How can a binder cover a patch of exposed leucine and isoleucine while also satisfying the charged glutamates around it? That is the problem posed by this largely helical site on a YbgA family protein from an Erysipelotrichaceae bacterium. The binder is a 122-residue nanobody. Every structure and binding effect here is computed rather than measured.

Target sequence: MAIKEEALILSLEKKWAELKYEILEKDPAIYQKIRTLLKDKAHPDEDKFNTLILEALSQEDQAGRQLNALHHVWGYFKNIATQEEKAEFEHKLHLWDLHQIKLIELKQVLYTLALKYKVDYLLNSSYFKNQI

Starting nanobody: QVQLQESGGGLVQAGGSLRLSCAASGTIDNILATGWYRQAPGKEREFVATIAFNGKLRYADSVKGRFTISRDNAKNTVYLQMNSLKPEDTAVYYCAVFRLLGGSLIRRRRYWGQGTQVTVSS

In silico complex, binder last:
Amino acid sequence: MAIKEEALILSLEKKWAELKYEILEKDPAIYQKIRTLLKDKAHPDEDKFNTLILEALSQEDQAGRQLNALHHVWGYFKNIATQEEKAEFEHKLHLWDLHQIKLIELKQVLYTLALKYKVDYLLNSSYFKNQI
Amino acid sequence: QVQLQESGGGLVQAGGSLRLSCAASGTIDNILATGWYRQAPGKEREFVATIAFNGKLRYADSVKGRFTISRDNAKNTVYLQMNSLKPEDTAVYYCAVFRLLGGSLIRRRRYWGQGTQVTVSS
Repeated sequence: MAIKEEALILSLEKKWAELKYEILEKDPAIYQKIRTLLKDKAHPDEDKFNTLILEALSQEDQAGRQLNALHHVWGYFKNIATQEEKAEFEHKLHLWDLHQIKLIELKQVLYTLALKYKVDYLLNSSYFKNQI
Repeated sequence: QVQLQESGGGLVQAGGSLRLSCAASGTIDNILATGWYRQAPGKEREFVATIAFNGKLRYADSVKGRFTISRDNAKNTVYLQMNSLKPEDTAVYYCAVFRLLGGSLIRRRRYWGQGTQVTVSS
């Protein structure tokens, strides 16, 4: 009983770690709801977790939400990136804002940094694993 | 595989109405959302409307109040009712289905129909 609930909450937390930046990109309000849901370690609710994930993933992209998620991911690098790496991210961000490159090109800059700096949390994130 | 067949396009005068249909067949489980997109000549494909698995609706600002998306689950068909049509609505309209693969929350794919032409004359 308690062992099953402990295993379930750990499983949900692992799934959340993989999904959270993609969910933040899709819907910041659902992101917060899931964070609140997972605070209750004693009463894991897998059905509600899955439903919230699916609701966020079903939504169409919004540029402001995409920008917010980009900045959160960039936060992993802002204190360790070189001046050249910061300049490249800022340049690509500017080009994306002007609609001159696709979001995937900008995400590639961040993924390259995650590889260089060995940020395993980001390397395992669905944020970089496009399903389309 | 998901097969999508659009119908209902055509020529209509400004101010008129059309109703598009998108019939889905094949492997139609685990659909997260079905929607309509459009592409005018020389432009990128743009979002028009979606209906999510839980019934939530979304519309592009340019069509709000004029277009209505709906779903008939018994027929596996999604509709786009287009009222008060304008010449700028002229485009090829594509149905798209966004589907989970293999029961995974992570693996997803979007499937497209062949498109149906909508022409709105002034």

Numbering runs sequentially along each chain and follows no antibody scheme.

## Candidate 1

Problem: Should the binder avoid combining Leu32 to Asn in CDR1 with Leu105 to Ser and Arg109 to Phe in CDR3?

Solution: Yes, predicted binding drops sharply, and no reliable pose emerges. Both leucines originally touch target Leu54, while Arg109 has no steady partner. Losing hydrophobic cover is a plausible cause, but no single substitution can be blamed.

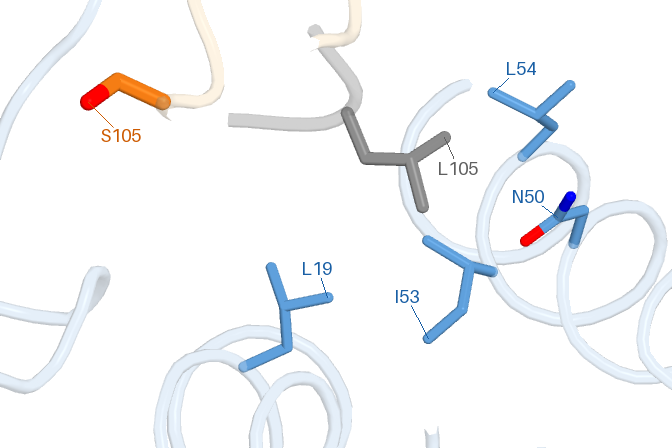
Leu105 to Ser, overlaid on the earlier pose, with the old side chain gray, the new orange, and target Leu19, Asn50, Ile53 and Leu54 blue. Dashes in these pictures mark polar contacts in a single prediction; the text follows the consensus of the predictions, so the two can differ.

## Candidate 2

Problem: Which direction does predicted binding move with Arg108 to Phe in CDR3?

Solution: Steeply downward, with no dependable placement. Arginine forms a salt bridge with target Glu22 and rests against Leu57. Phenylalanine cannot pair with that charge, which probably explains the loss.

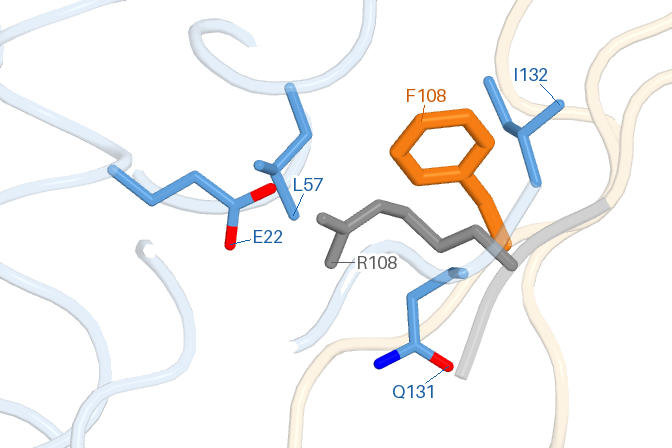
Arg108 to Phe, overlaid on the earlier pose, near target Glu22 and Leu57.

## Candidate 3

Problem: Is binding lost with Arg110 to Pro in CDR3?

Solution: Yes, predicted binding declines greatly and the pose becomes uncertain. Arginine only grazes target Glu60 and Ile132, so its contacts explain little. Proline may distort the loop's backbone.

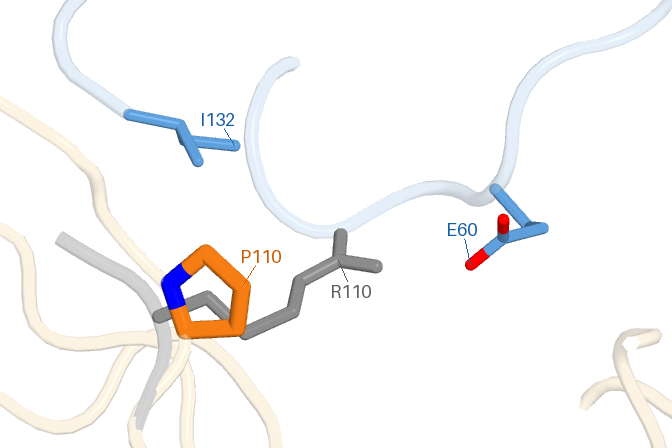
Arg110 to Pro, overlaid on the earlier pose, near target Glu60 and Ile132.

## Candidate 4

Problem: Does binding rise after Leu105 to Val in CDR3?

Solution: No, the prediction stays about flat. The shorter valine leaves target Ile53 and Leu54 and just brushes Glu18. The pose shifts: framework Tyr37 and Phe47 release target Glu60, while binder Phe53, Asn54 and Lys56 reach target Thr51, Ser58 and Glu60, respectively. These changes may cancel out, and the starting design stays.

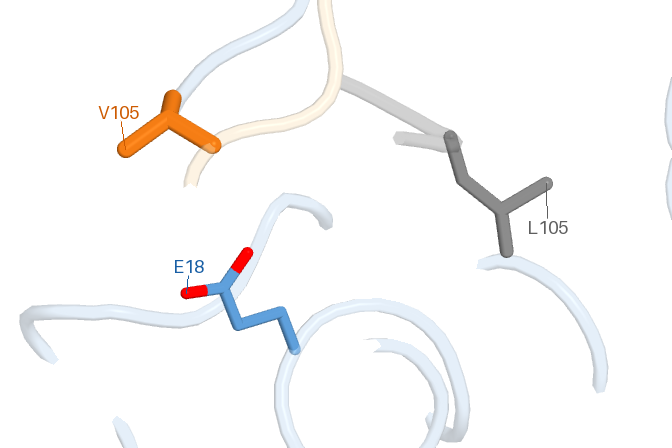
Leu105 to Val near target Glu18, with the old binder overlaid on the new pose.

## Candidate 5

Problem: Will Ala33 to Val in CDR1 let the binder engage the target more strongly?

Solution: Yes, stronger binding is predicted. Alanine scarcely reaches target Ser58, whereas valine sits against it, its extra methyl groups probably filling a small gap. This becomes the best design so far.

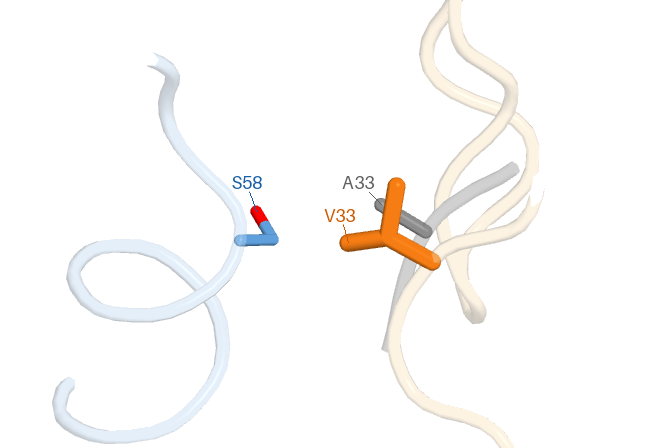
Ala33 to Val beside target Ser58.

## Candidate 6

Problem: Should Leu105 to Phe in CDR3 be avoided?

Solution: Yes, modelled binding drops. The ring keeps leucine's contacts with target Ile53 and Leu54 and adds Leu19 and Asn50. The wider contact does not explain the decline, though a rigid ring may fit less comfortably.

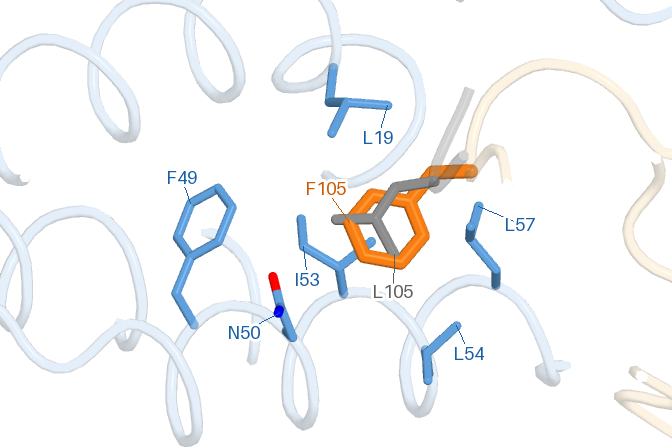
Leu105 to Phe among target Leu19, Asn50, Ile53 and Leu54.

## Candidate 7

Problem: Which way does predicted binding move with Arg107 to Asn in CDR3?

Solution: Nowhere much; it stays about level. Neither side chain has a steady partner on the target, so this charge appears dispensable. The best design so far keeps arginine.

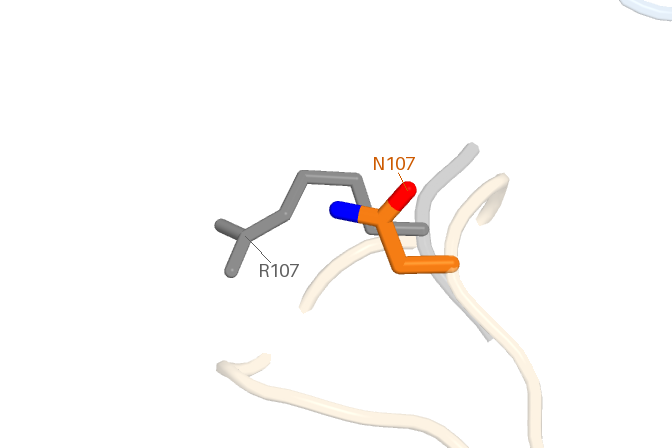
Arg107 to Asn, with no target residue near enough to draw.

## Candidate 8

Problem: Is binding lost with Leu32 to Gly in CDR1?

Solution: Yes, computed binding falls steeply, leaving no trustworthy pose. Leucine lies against target Leu54. Glycine has no side chain to offer that surface and may also loosen the loop.

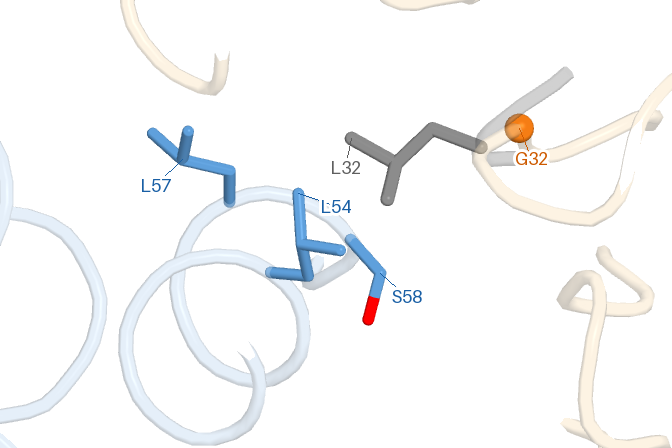
Leu32 to Gly, overlaid on the earlier pose, near target Leu54, Leu57 and Ser58.

## Candidate 9

Problem: Does binding rise after Leu105 to Gln in CDR3?

Solution: No, it is predicted to fall a long way, and the binder cannot be placed reliably. Leucine meets target Ile53 and Leu54, whose side chains offer an amide no hydrogen bonds. Burying glutamine there is probably costly.

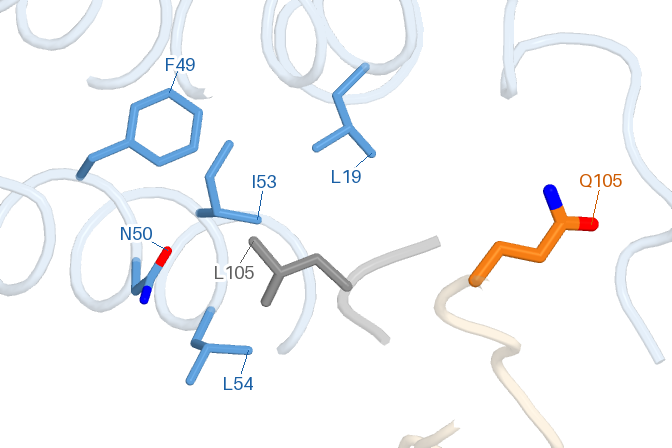
Leu105 to Gln, overlaid on the earlier pose, near target Leu19, Ile53 and Leu54.

## Candidate 10

Problem: Will Arg58 to Phe in CDR2 let the binder engage more strongly?

Solution: No, much weaker binding is expected, with the pose unresolved. The binder's arginine lies against target Gln59. This polar edge, flanked by glutamates, may suit a flexible, positive side chain better than an aromatic ring.

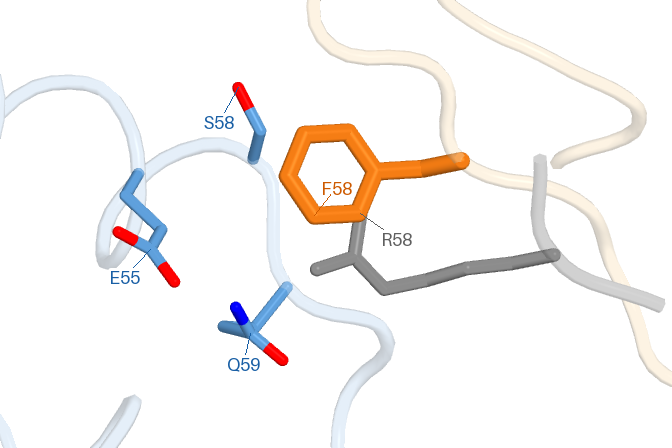
Binder Arg58 to Phe beside target Glu55, Ser58 and Gln59.

## Candidate 11

Problem: Should Leu32 to Trp in CDR1 be avoided?

Solution: Yes, predicted binding drops heavily. Tryptophan keeps target Leu54 and adds Leu57, but binder Tyr37 loses its hydrogen bond and packing with target Glu60, and binder Phe53 trades target Glu55 for Thr51. The bulky ring seems to disturb the wider interface.

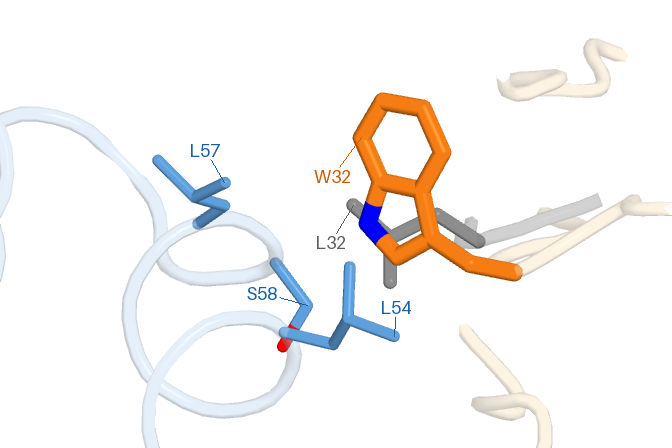
Leu32 to Trp beside target Leu54, Leu57 and Ser58.

## Candidate 12

Problem: Which direction does predicted binding move with Leu32 to Val in CDR1?

Solution: Upward. The side chain exchanges target Leu54 for Leu57 and Ser58. Binder Arg58 gains a hydrogen bond to target Ser58, and binder Phe53 and Phe98 reach target Thr51 and Leu57, respectively, although binder Leu105 leaves target Leu54. A compact hydrophobic residue may let its neighbours settle closer. Val32 joins Val33 in the best design so far.

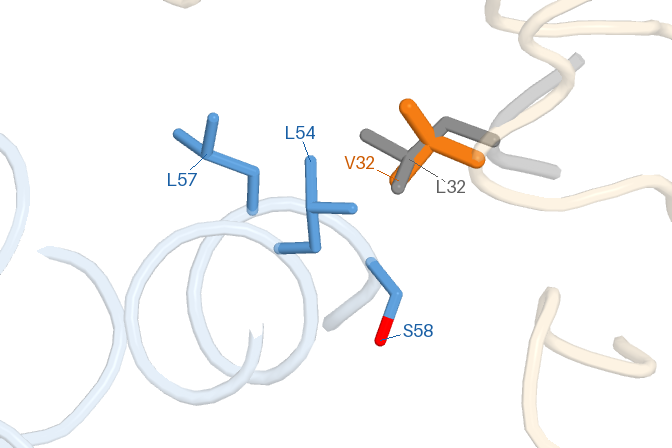
Leu32 to Val beside target Leu54, Leu57 and Ser58.

## Candidate 13

Problem: With Val32 in place, is binding lost with Leu105 to Phe?

Solution: Yes, modelled binding declines sharply. Leucine now touches target Leu19 and Ile53, and the ring adds Asn50 and Leu54. However, binder Val32 slips from target Leu57 to Leu54, and binder Arg58 loses its hydrogen bond, suggesting that bulk here upsets the fit elsewhere.

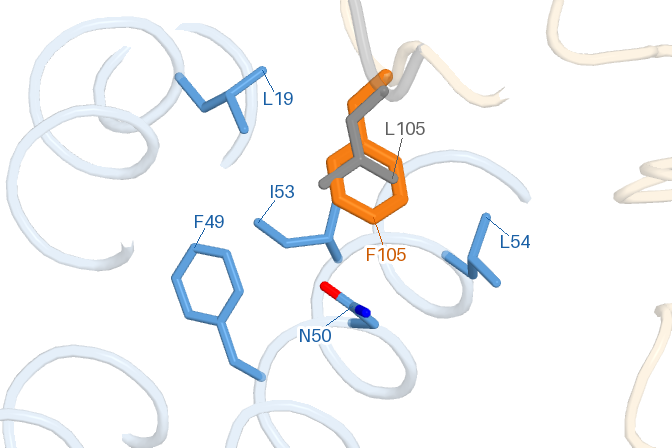
Leu105 to Phe among target Leu19, Asn50, Ile53 and Leu54.

## Candidate 14

Problem: Does binding rise after Leu105 to Phe, Ile106 to Val and Arg107 to Asn together in CDR3?

Solution: No, predicted binding plunges, and no credible pose remains. Beforehand, Leu105 touches target Leu19 and Ile53, Ile106 touches target Glu18 and Leu19, and Arg107 lacks a steady partner. Phenylalanine is the likeliest cause, since it is harmful alone.

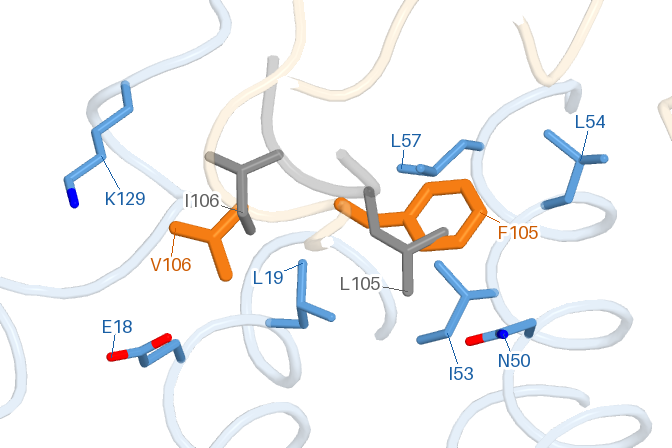
Leu105 to Phe and Ile106 to Val near target Glu18, Leu19, Ile53 and Leu54.

## Candidate 15

Problem: Will Val32 to Leu, Leu105 to Val and Ile106 to Val let the binder engage more strongly?

Solution: No, far less strongly in the prediction, with the placement in doubt. The first substitution undoes a favorable change beside target Leu57 and Ser58. The others shorten side chains facing target Glu18, Leu19 and Ile53. Their separate contributions are unknown.

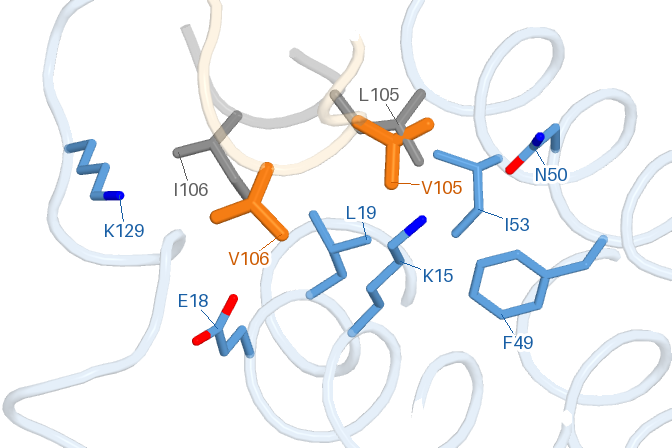
Leu105 to Val and Ile106 to Val near target Glu18, Leu19 and Ile53.

## Candidate 16

Problem: Should Phe98 to Ile in CDR3 be avoided?

Solution: Yes, computed binding drops greatly. Isoleucine contacts target Ile132 instead of Leu57. Binder Leu105 regains target Leu54, but binder Val32 loses target Leu57, and binder Arg58 loses target Ser58 and Gln59. Branching next to the backbone may alter how the binder sits.

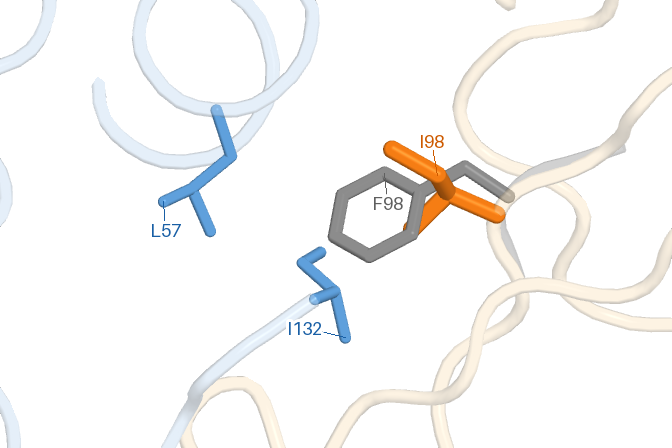
Phe98 to Ile near target Leu57 and Ile132.

## Candidate 17

Problem: Which way does predicted binding move with Phe98 to Leu, Ile106 to Val and Arg107 to Asn in CDR3?

Solution: Upward, and all three are kept. Leu98 only skims target Leu57, where phenylalanine rested. Val106 retains target Glu18 and Leu19 and adds a backbone hydrogen bond to Asn130, while position 107 still has no steady partner. Binder Val32 and Leu105 both regain target Leu54. Smaller side chains may let the loop settle, but none can take sole credit.

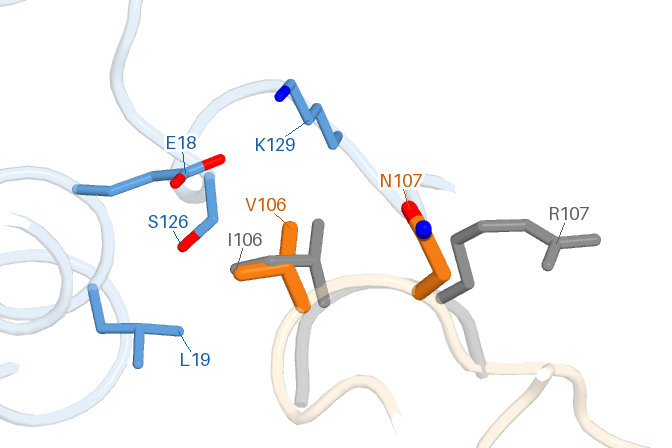
Ile106 to Val and Arg107 to Asn near target Glu18, Leu19, Ser126 and Lys129.

## The resulting design

Candidate 17 is the best overall, carrying Val32, Val33, Leu98, Val106 and Asn107. Its predicted binding is far better than the starting design's, and its interface is modelled with confidence.

Final sequence: QVQLQESGGGLVQAGGSLRLSCAASGTIDNIVVTGWYRQAPGKEREFVATIAFNGKLRYADSVKGRFTISRDNAKNTVYLQMNSLKPEDTAVYYCAVLRLLGGSLVNRRRYWGQGTQVTVSS

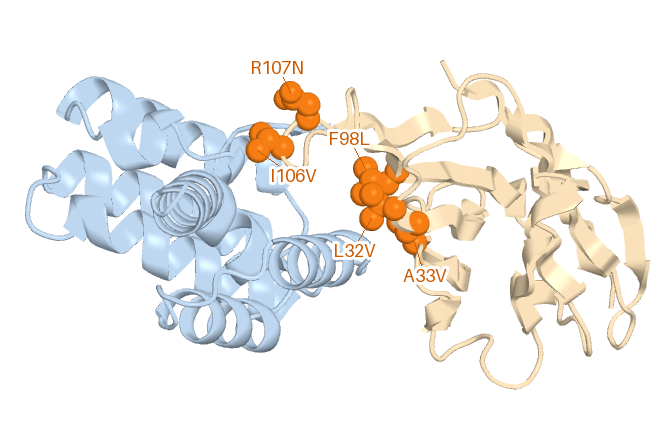
The final complex, with the target pale blue, the binder pale orange and side chains that differ from the start as orange spheres.

## What does this target want?

The predictions favor modestly sized aliphatic side chains against the target helix bearing Ile53, Leu54, Leu57 and Ser58: valine at binder positions 32 and 33, and leucine at 105. Binder Phe53 and Leu100 also cover this helix, though neither is varied. Leu98 and Val106 are supported only in combination with Asn107.

Around that patch, the predictions favor polar partners: binder Arg108 for target Glu22, and binder Arg58 for target Ser58 and Gln59. Framework Tyr37 and Phe47 meet target Glu60, and binder Val106 makes its backbone hydrogen bond to target Asn130.

In the binder, they disfavor glycine or tryptophan at 32, glutamine or phenylalanine at 105, isoleucine at 98, proline at 110, and phenylalanine at 58 or 108. A larger side chain can touch more of this target and still weaken predicted binding, so each substitution is best judged across the whole interface.